Scientist: The target is an ATP-binding cassette domain-containing protein from Fusobacterium.

Its sequence is: MIILSTKDIVASDVIKYPNIYIPQYKVTFITGPSGCGKTTLFKIFNRTFDFKEGEVFYKNNNLLNMDPLKLRKSIILAGQDSFLFEGTTRENFQKFYEYRDIPQLSDEQIQYYLKLTLVNASLDTLCETLSGGQRHRIFISIMCSFKPDVILLDEPTAALDENTASCFLNNIINFCKLEKITPVIISHSNKLTQDFADHIINLGGHNE

The starting minibinder is: SSPYRGLPMAEKRKILIDKAEELARESGEYDEDFQRVARKLRASGASLQNIVNALRMLGTDESAERLQALADELDA

Modelled complex:
């Protein structure tokens, strides 16, 4: 089953894509040199970037025929421009859930997602006192807690050493398997790609 | 030297949320979910940055950039 596919996508005058097929429930890595359009492809998938030509299909429906706000609940991008609200870790989970109009998590559930992403901060820690990497992983923990159909992870281990990065990806991938989430990952690490990918899409090997 | 200096915070929030609704209508993103979030934000005492962040959950990169720029002007 293919959960996401593209046909003849042109994002801009300088960024064109091969036809892409992302198998459901498999771990897909996107590789290629900097500037080849990996992040732009993720933004095309959740409709936060308007592409010039082509078609994108999500579960066999043309993505442009879908309500973009509902789509962004099903296809979540955890990108490098992630953000948190002013306040504590607990308040961040609370605000994201409030704006989604869904029941709040318990403290134990919040702690589970923080452990999933290797965040050791207390629920009462002000997020402004945390490192950029810790804040990014809190954002990822909140996004994982929404249990989307597809989670798009843009360099989620950039702030981590190799052993910690491997642990982080192992946790996330096992969580996605249990919850029937399809992860798509951009990573610069050849080792992590070899260790974790079921499917590899190389953008840099396509005609320049 | 912001043209918004001296406005009450409630008026600054209204300006920001009104702009967000305008952008959502222009982009075809003014649905029930957007309207619900906007109502919650109007009823709250949220900071301008938290308003931008809540609306960033919903919109395009272009809308988020324009809302951030307006929030920065409102804070100036």
């Amino acid at each position: 089953m293919i959960i996401l596919s593209t046909k003849d996508i042109v994002a801009s005058d300088v960024i064109k894509y091969p036809n892409i097929y992302i198998p459901q429930y498999k771990v897909t890595f996107i590789t290629g040199p900097s500037g080849c359009g990996k992040t732009t492809l993720f933004k095309i998938f959740n409709r936060t970037f308007d592409f010039k030509e082509g078609e994108v299909f999500y579960k066999n429906n043309n993505l442009l025929n879908m309500d973009p706000l509902k789509l962004r609940k099903s296809i979540i991008l955890a990108g490098q421009d992630s953000f948190l609200f002013e306040g504590t870790t607990r308040e961040n989970f609370q605000k994201f859930y409030e704006y989604r109009d869904i029941p709040q998590l318990s403290d134990e559930q919040i702690q589970y997602y923080l452990k999933l992403t290797l965040v050791n901060a207390s629920l009462d820690t002000l997020c402004e006192t945390l490192s950029g990497g810790q804040r990014h992983r809190i954002f990822i923990s909140i996004m994982c807690s929404f249990k989307p159909d597809v989670i798009l992870l843009d360099e989620p281990t950039a702030a981590l050493d190799e052993n910690t990065a491997s642990c982080f990806l192992n946790n996330i991938i096992n969580f996605c398997k249990l919850e029937k989430i399809t992860p798509v990952i951009i990573s610069h690490s050849n080792k992590l790609t070899q260790d974790f990918a079921d499917h590899i899409i190389n953008l840099g090997g396509h005609n320049e | 030297s912001s043209p918004y200096r001296g406005l009450p915070m409630a008026e600054k929030r209204k300006i920001l949320i009104d702009k967000a609704e305008e952008l959502a209508r222009e982009s075809g993103e003014y649905d029930e979910d957007f309207q619900r979030v906007a109502r919650k934000l109007r009823a709250s005492g949220a900071s301008l940055q938290n308003i931008v962040n809540a609306l960033r959950m919903l919109g395009t990169d272009e809308s988020a950039e324009r809302l951030q720029a307006l929030a920065d002007e409102l804070d100036a």

Colleague: All structures here are computed, and every effect on binding is a prediction that no experiment has tested.

Scientist: How would N to D at position 50 of the binder change the interaction?

Colleague: It likely wouldn't change it, so the starting design remains our template, the best so far. Aspartate keeps the contacts with target F85 and E86 and adds a salt bridge to target K95. That gain may be offset by repulsion from E86 and the loss of binder N53's hydrogen bond to the target's L84 backbone.

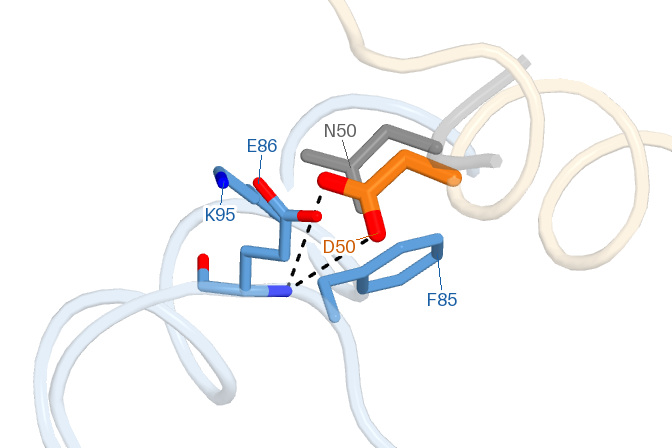
N to D at position 50, with the old side chain gray, the new one orange, and target F85, E86 and K95 blue. Throughout, dashed lines are the polar contacts of just the one model drawn; only those that persist from model to model count as bonds in the text.

Scientist: Does E to S at position 29 favour or disfavour binding?

Colleague: It is predicted to disfavour binding strongly. From a binder loop, glutamate lies against target P68 and L69 and forms a salt bridge with R72. Serine, short and uncharged, hardly reaches any of them, which probably explains the decline. Binder M57 also loses contact with target Y99.

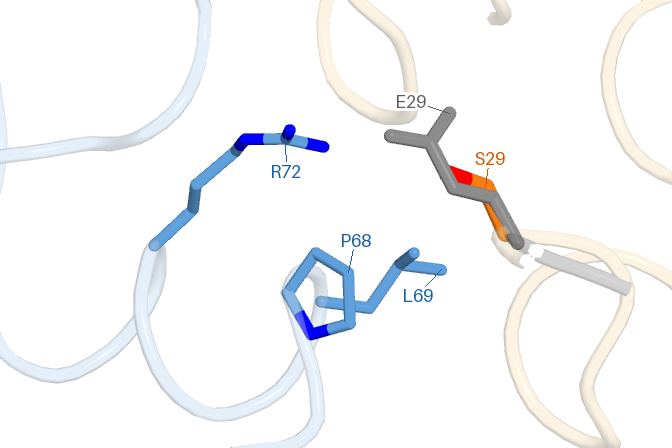
E to S at position 29, beside target P68, L69 and R72.

Scientist: If we introduce L to I at position 58, should the binder improve?

Colleague: No, expect no meaningful change, and the template stays. Both isomers, in helix 3, touch target L69, and the hydrogen bond to target R72 survives, since it uses the binder's backbone. Elsewhere, binder K40 gains a salt bridge to target D101, while binder V37 loses contact with target Y99.

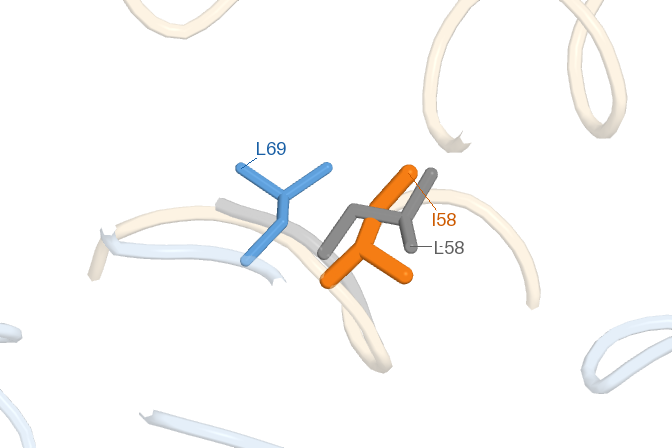
L to I at position 58, beside target L69.

Scientist: What would R to N at position 36 do to the interaction?

Colleague: It is predicted to do little, so we keep arginine. In helix 2, R36 touches target D101 and hydrogen-bonds to the Y99 backbone, but sits near the target's positive K73. Asparagine only grazes D101. Relief of that repulsion may compensate, along with binder F34 meeting target L69 and binder K40 pairing with D101.

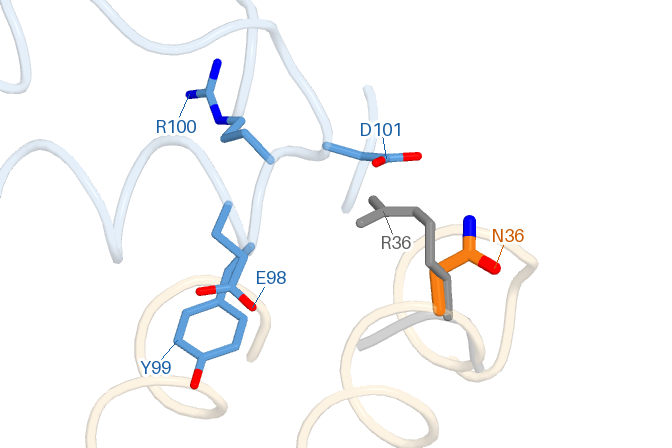
R to N at position 36, beside target E98, Y99, R100 and D101.

Scientist: Comment on a design combining D to N at position 31 with G to A at position 59.

Colleague: The pair favours binding in the predictions, and this design becomes the template. Binder D31 puts a negative charge near target D67, whereas asparagine hydrogen-bonds to it and still touches target L69. Position 59, also in a loop, only brushes target T48 and R72 either way. Removing the repulsion is a plausible cause, but the two substitutions' effects cannot be separated.

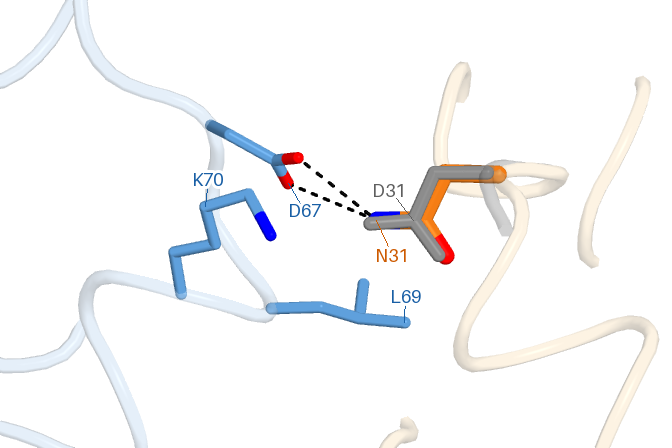
D to N at position 31, beside target D67, L69 and K70.

Scientist: Should we expect an improvement from R to W at position 36?

Colleague: No, expect a decline. Tryptophan rests against target E98, Y99 and D101, and binder K40 gains a salt bridge to E98, but the hydrogen bond to the Y99 backbone goes. Asparagine loses that bond without penalty, so the trouble may be a bulky ring in charged surroundings.

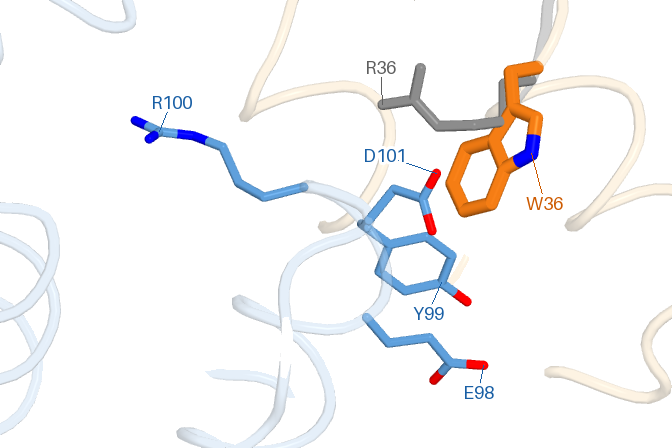
R to W at position 36, beside target E98, Y99, R100 and D101.

Scientist: How would N to F at position 53 change the interaction?

Colleague: It is predicted to weaken it greatly. In helix 3, asparagine touches target F83 and F85 while hydrogen-bonding to the backbone of L84 between them. Phenylalanine meets both rings but cannot make that bond, suggesting that this aromatic patch needs a polar partner here.

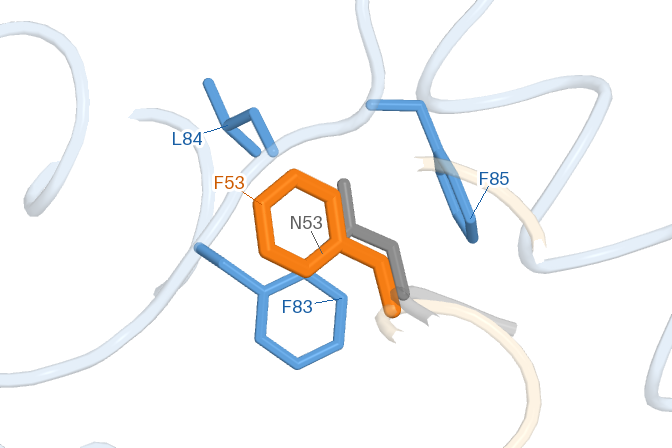
N to F at position 53, beside target F83, L84 and F85.

Scientist: Does F to N at position 34 favour or disfavour binding?

Colleague: It disfavours modelled binding. Either residue only skims target L69, so direct contacts explain little. Binder E29 does lose its contact with L69, so the phenylalanine in helix 2 may help position the neighbouring loop.

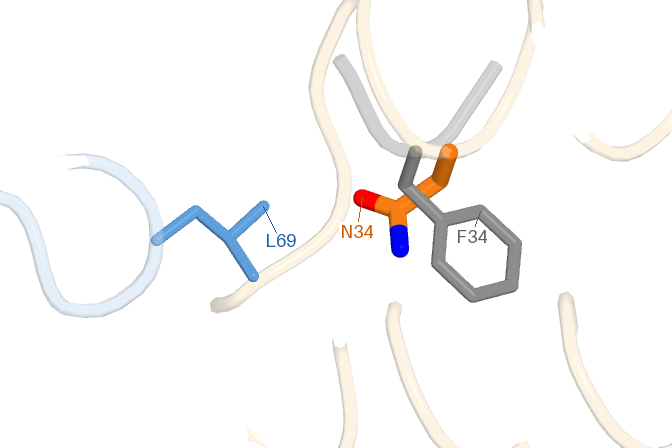
F to N at position 34, beside target L69.

Scientist: If we introduce R to E at position 56, should the binder improve?

Colleague: No, expect a large decline. Arginine extends from helix 3 to lie against target F83, while glutamate scarcely reaches it. A long, positive side chain generally suits an aromatic ring better than a shorter, negative one, which may be the reason.

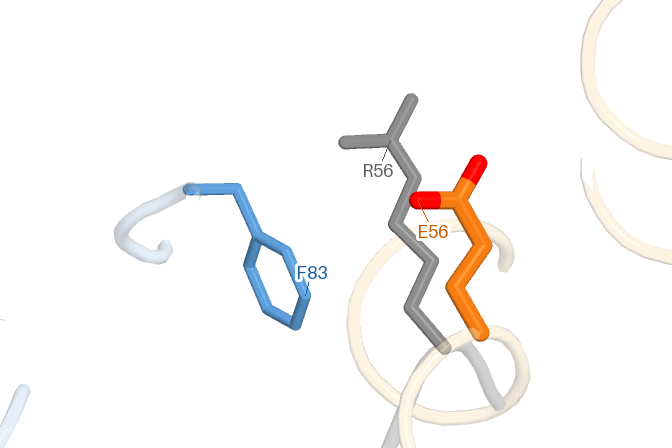
R to E at position 56, beside target F83.

Scientist: How would N to S at position 50 affect the interaction?

Colleague: It is expected to weaken it. Serine retains only a faint contact with target F85 and gives up the hydrogen bond to the E86 backbone. Binder S47 also loses its hydrogen bond to E86. Since aspartate is tolerated, this helix 3 position seems to need asparagine's reach.

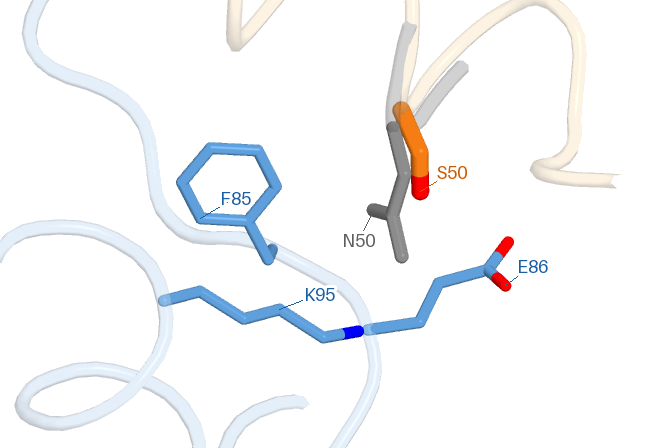
N to S at position 50, beside target F85, E86 and K95.

Scientist: Comment on whether L to P at position 41 favours binding.

Colleague: It strongly disfavours predicted binding. Proline touches target Y99 as leucine does, but it lacks a backbone amide hydrogen and probably distorts helix 2. Losses elsewhere fit that reading: binder E29 leaves target L69, and binder R36 loses its hydrogen bond to the Y99 backbone.

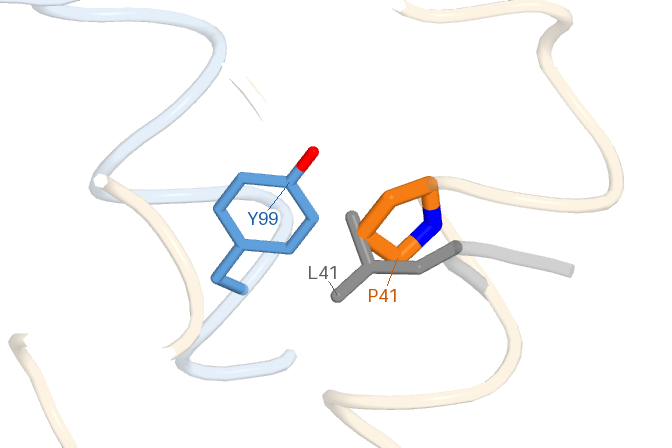
L to P at position 41, beside target Y99.

Scientist: Should we expect N to W at position 53 to improve the binder?

Colleague: No, expect a steep decline. Tryptophan covers target F83, L84 and F85 but, like phenylalanine, lacks the hydrogen bond to L84. Binder S47 and N50 also lose contacts with target E86. A larger ring apparently cannot replace asparagine's compact, polar fit.

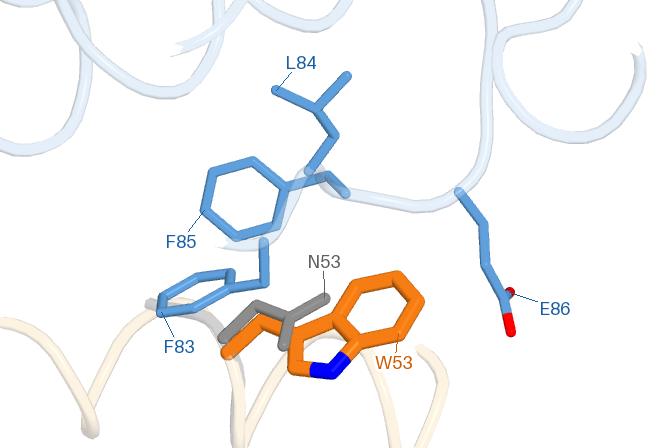
N to W at position 53, beside target F83, L84, F85 and E86.

Scientist: How would R to T at position 36 change the interaction?

Colleague: It likely wouldn't, and the template keeps arginine. Threonine still touches target D101, shedding both the hydrogen bond to target Y99 and the repulsion from target K73. As with asparagine, these changes may roughly cancel.

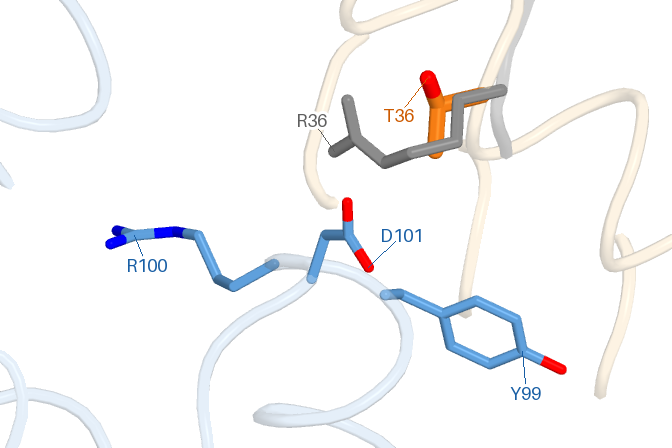
R to T at position 36, beside target Y99, R100 and D101.

Scientist: Does N to R at position 31 favour or disfavour binding?

Colleague: It is predicted to favour binding, so R31 joins A59 in the template. The hydrogen bond to target D67 becomes a salt bridge, and the contact with target L69 remains. Binder D33 also gains contact with L69 as binder E29 loses it. Opposite charge is the likely benefit, consistent with the earlier gain when D31 is replaced.

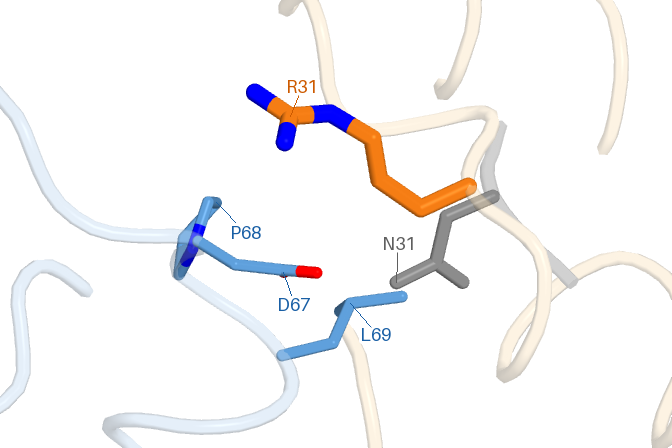
N to R at position 31, beside target D67, P68 and L69.

Scientist: If we introduce K to E at position 40, should the binder improve?

Colleague: No, expect it to fare much worse. In this template, lysine reaches from helix 2 to touch target Y99 and form a salt bridge with D101. Glutamate loses both and sits near target E98, which probably repels it. Binder R31 also slips off target L69, and binder N50 fits less closely against target E86.

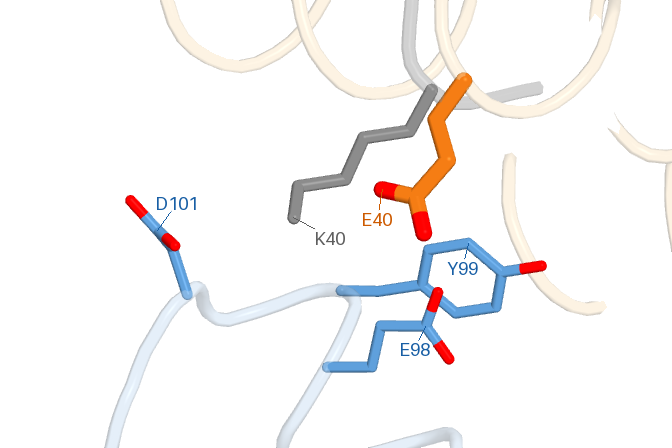
K to E at position 40, beside target E98, Y99 and D101.

Scientist: What would R to P at position 36 do to the interaction?

Colleague: It is predicted to weaken it severely. Arginine here forms a salt bridge with target D101, but the proline design cannot be placed reliably, so its contacts are unknown. Because asparagine and threonine are tolerated, disruption of helix 2 is a likelier cause than losing arginine.

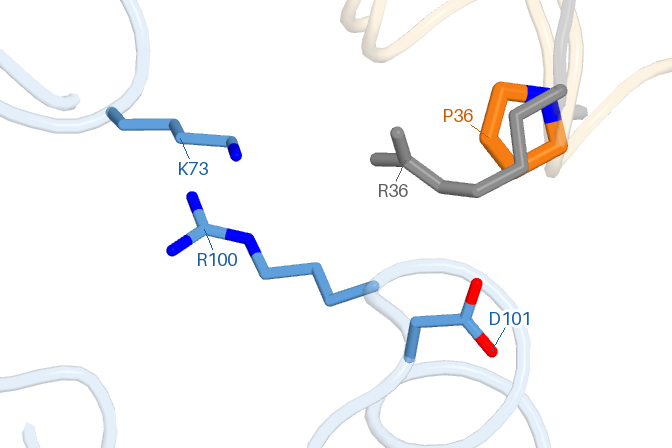
R to P at position 36, with target K73, R100 and D101.

Scientist: Comment on whether T to N at position 60 favours binding.

Colleague: It favours predicted binding, and this design becomes the template. Both residues touch target T48 from a binder loop, and the only other change is that binder E29 loses contact with target P68. The contacts don't explain the gain.

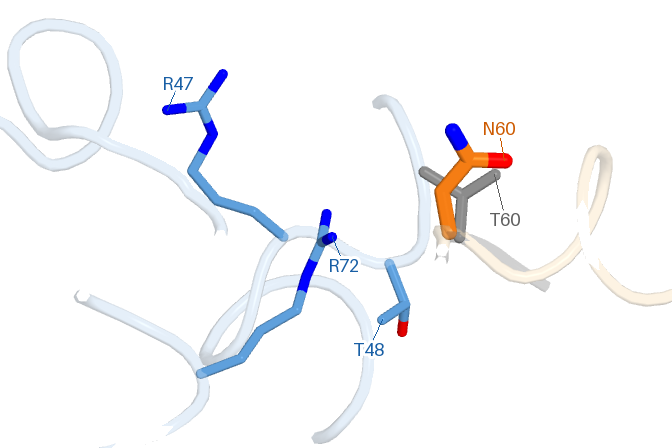
T to N at position 60, beside target R47, T48 and R72.

Scientist: Which design is best overall?

Colleague: The one carrying D to R at position 31, G to A at position 59 and T to N at position 60. It is predicted to be far better than the start, with a confidently modelled interface.

Its sequence is: SSPYRGLPMAEKRKILIDKAEELARESGEYREDFQRVARKLRASGASLQNIVNALRMLANDESAERLQALADELDA

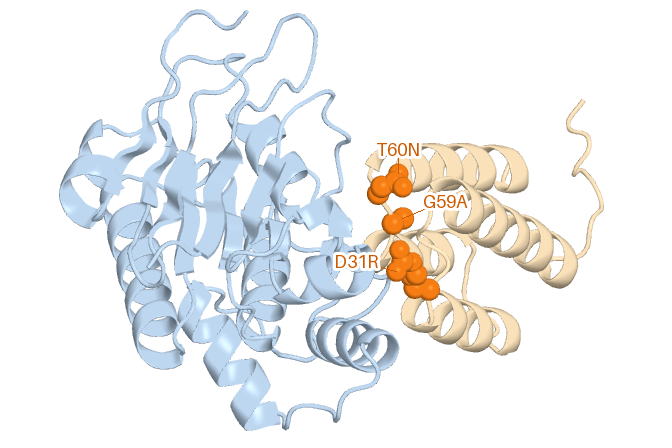
The final complex, with the target pale blue, the binder pale orange, and side chains that differ from the start as orange spheres.

Scientist: So what does this target want from a binder?

Colleague: The predictions favour a nonpolar centre, with binder V37, L41, A54 and M57 against the target's aromatic patch of F83, F85, F96 and Y99, and leucine or isoleucine at 58 against target L69. Beside it, they favour compact polar side chains that reach the target's backbone: asparagine at 53, and asparagine or aspartate at 50.

Around that centre, they favour complementary charges: glutamate at 29 for target R72, arginine at 31 for target D67, and lysine at 40 for target D101. Binder D33 pairs with target K70 and K73, and binder D61 with target K43, though neither position is varied. Arginine at 56 suits target F83, while phenylalanine at 34 and asparagine at 60 are preferred for less clear reasons. Position 36 tolerates smaller polar residues.

The predictions argue against proline in helix 2, large rings at 36 or 53, serine at 29 or 50, and negative charge at 40 or 56.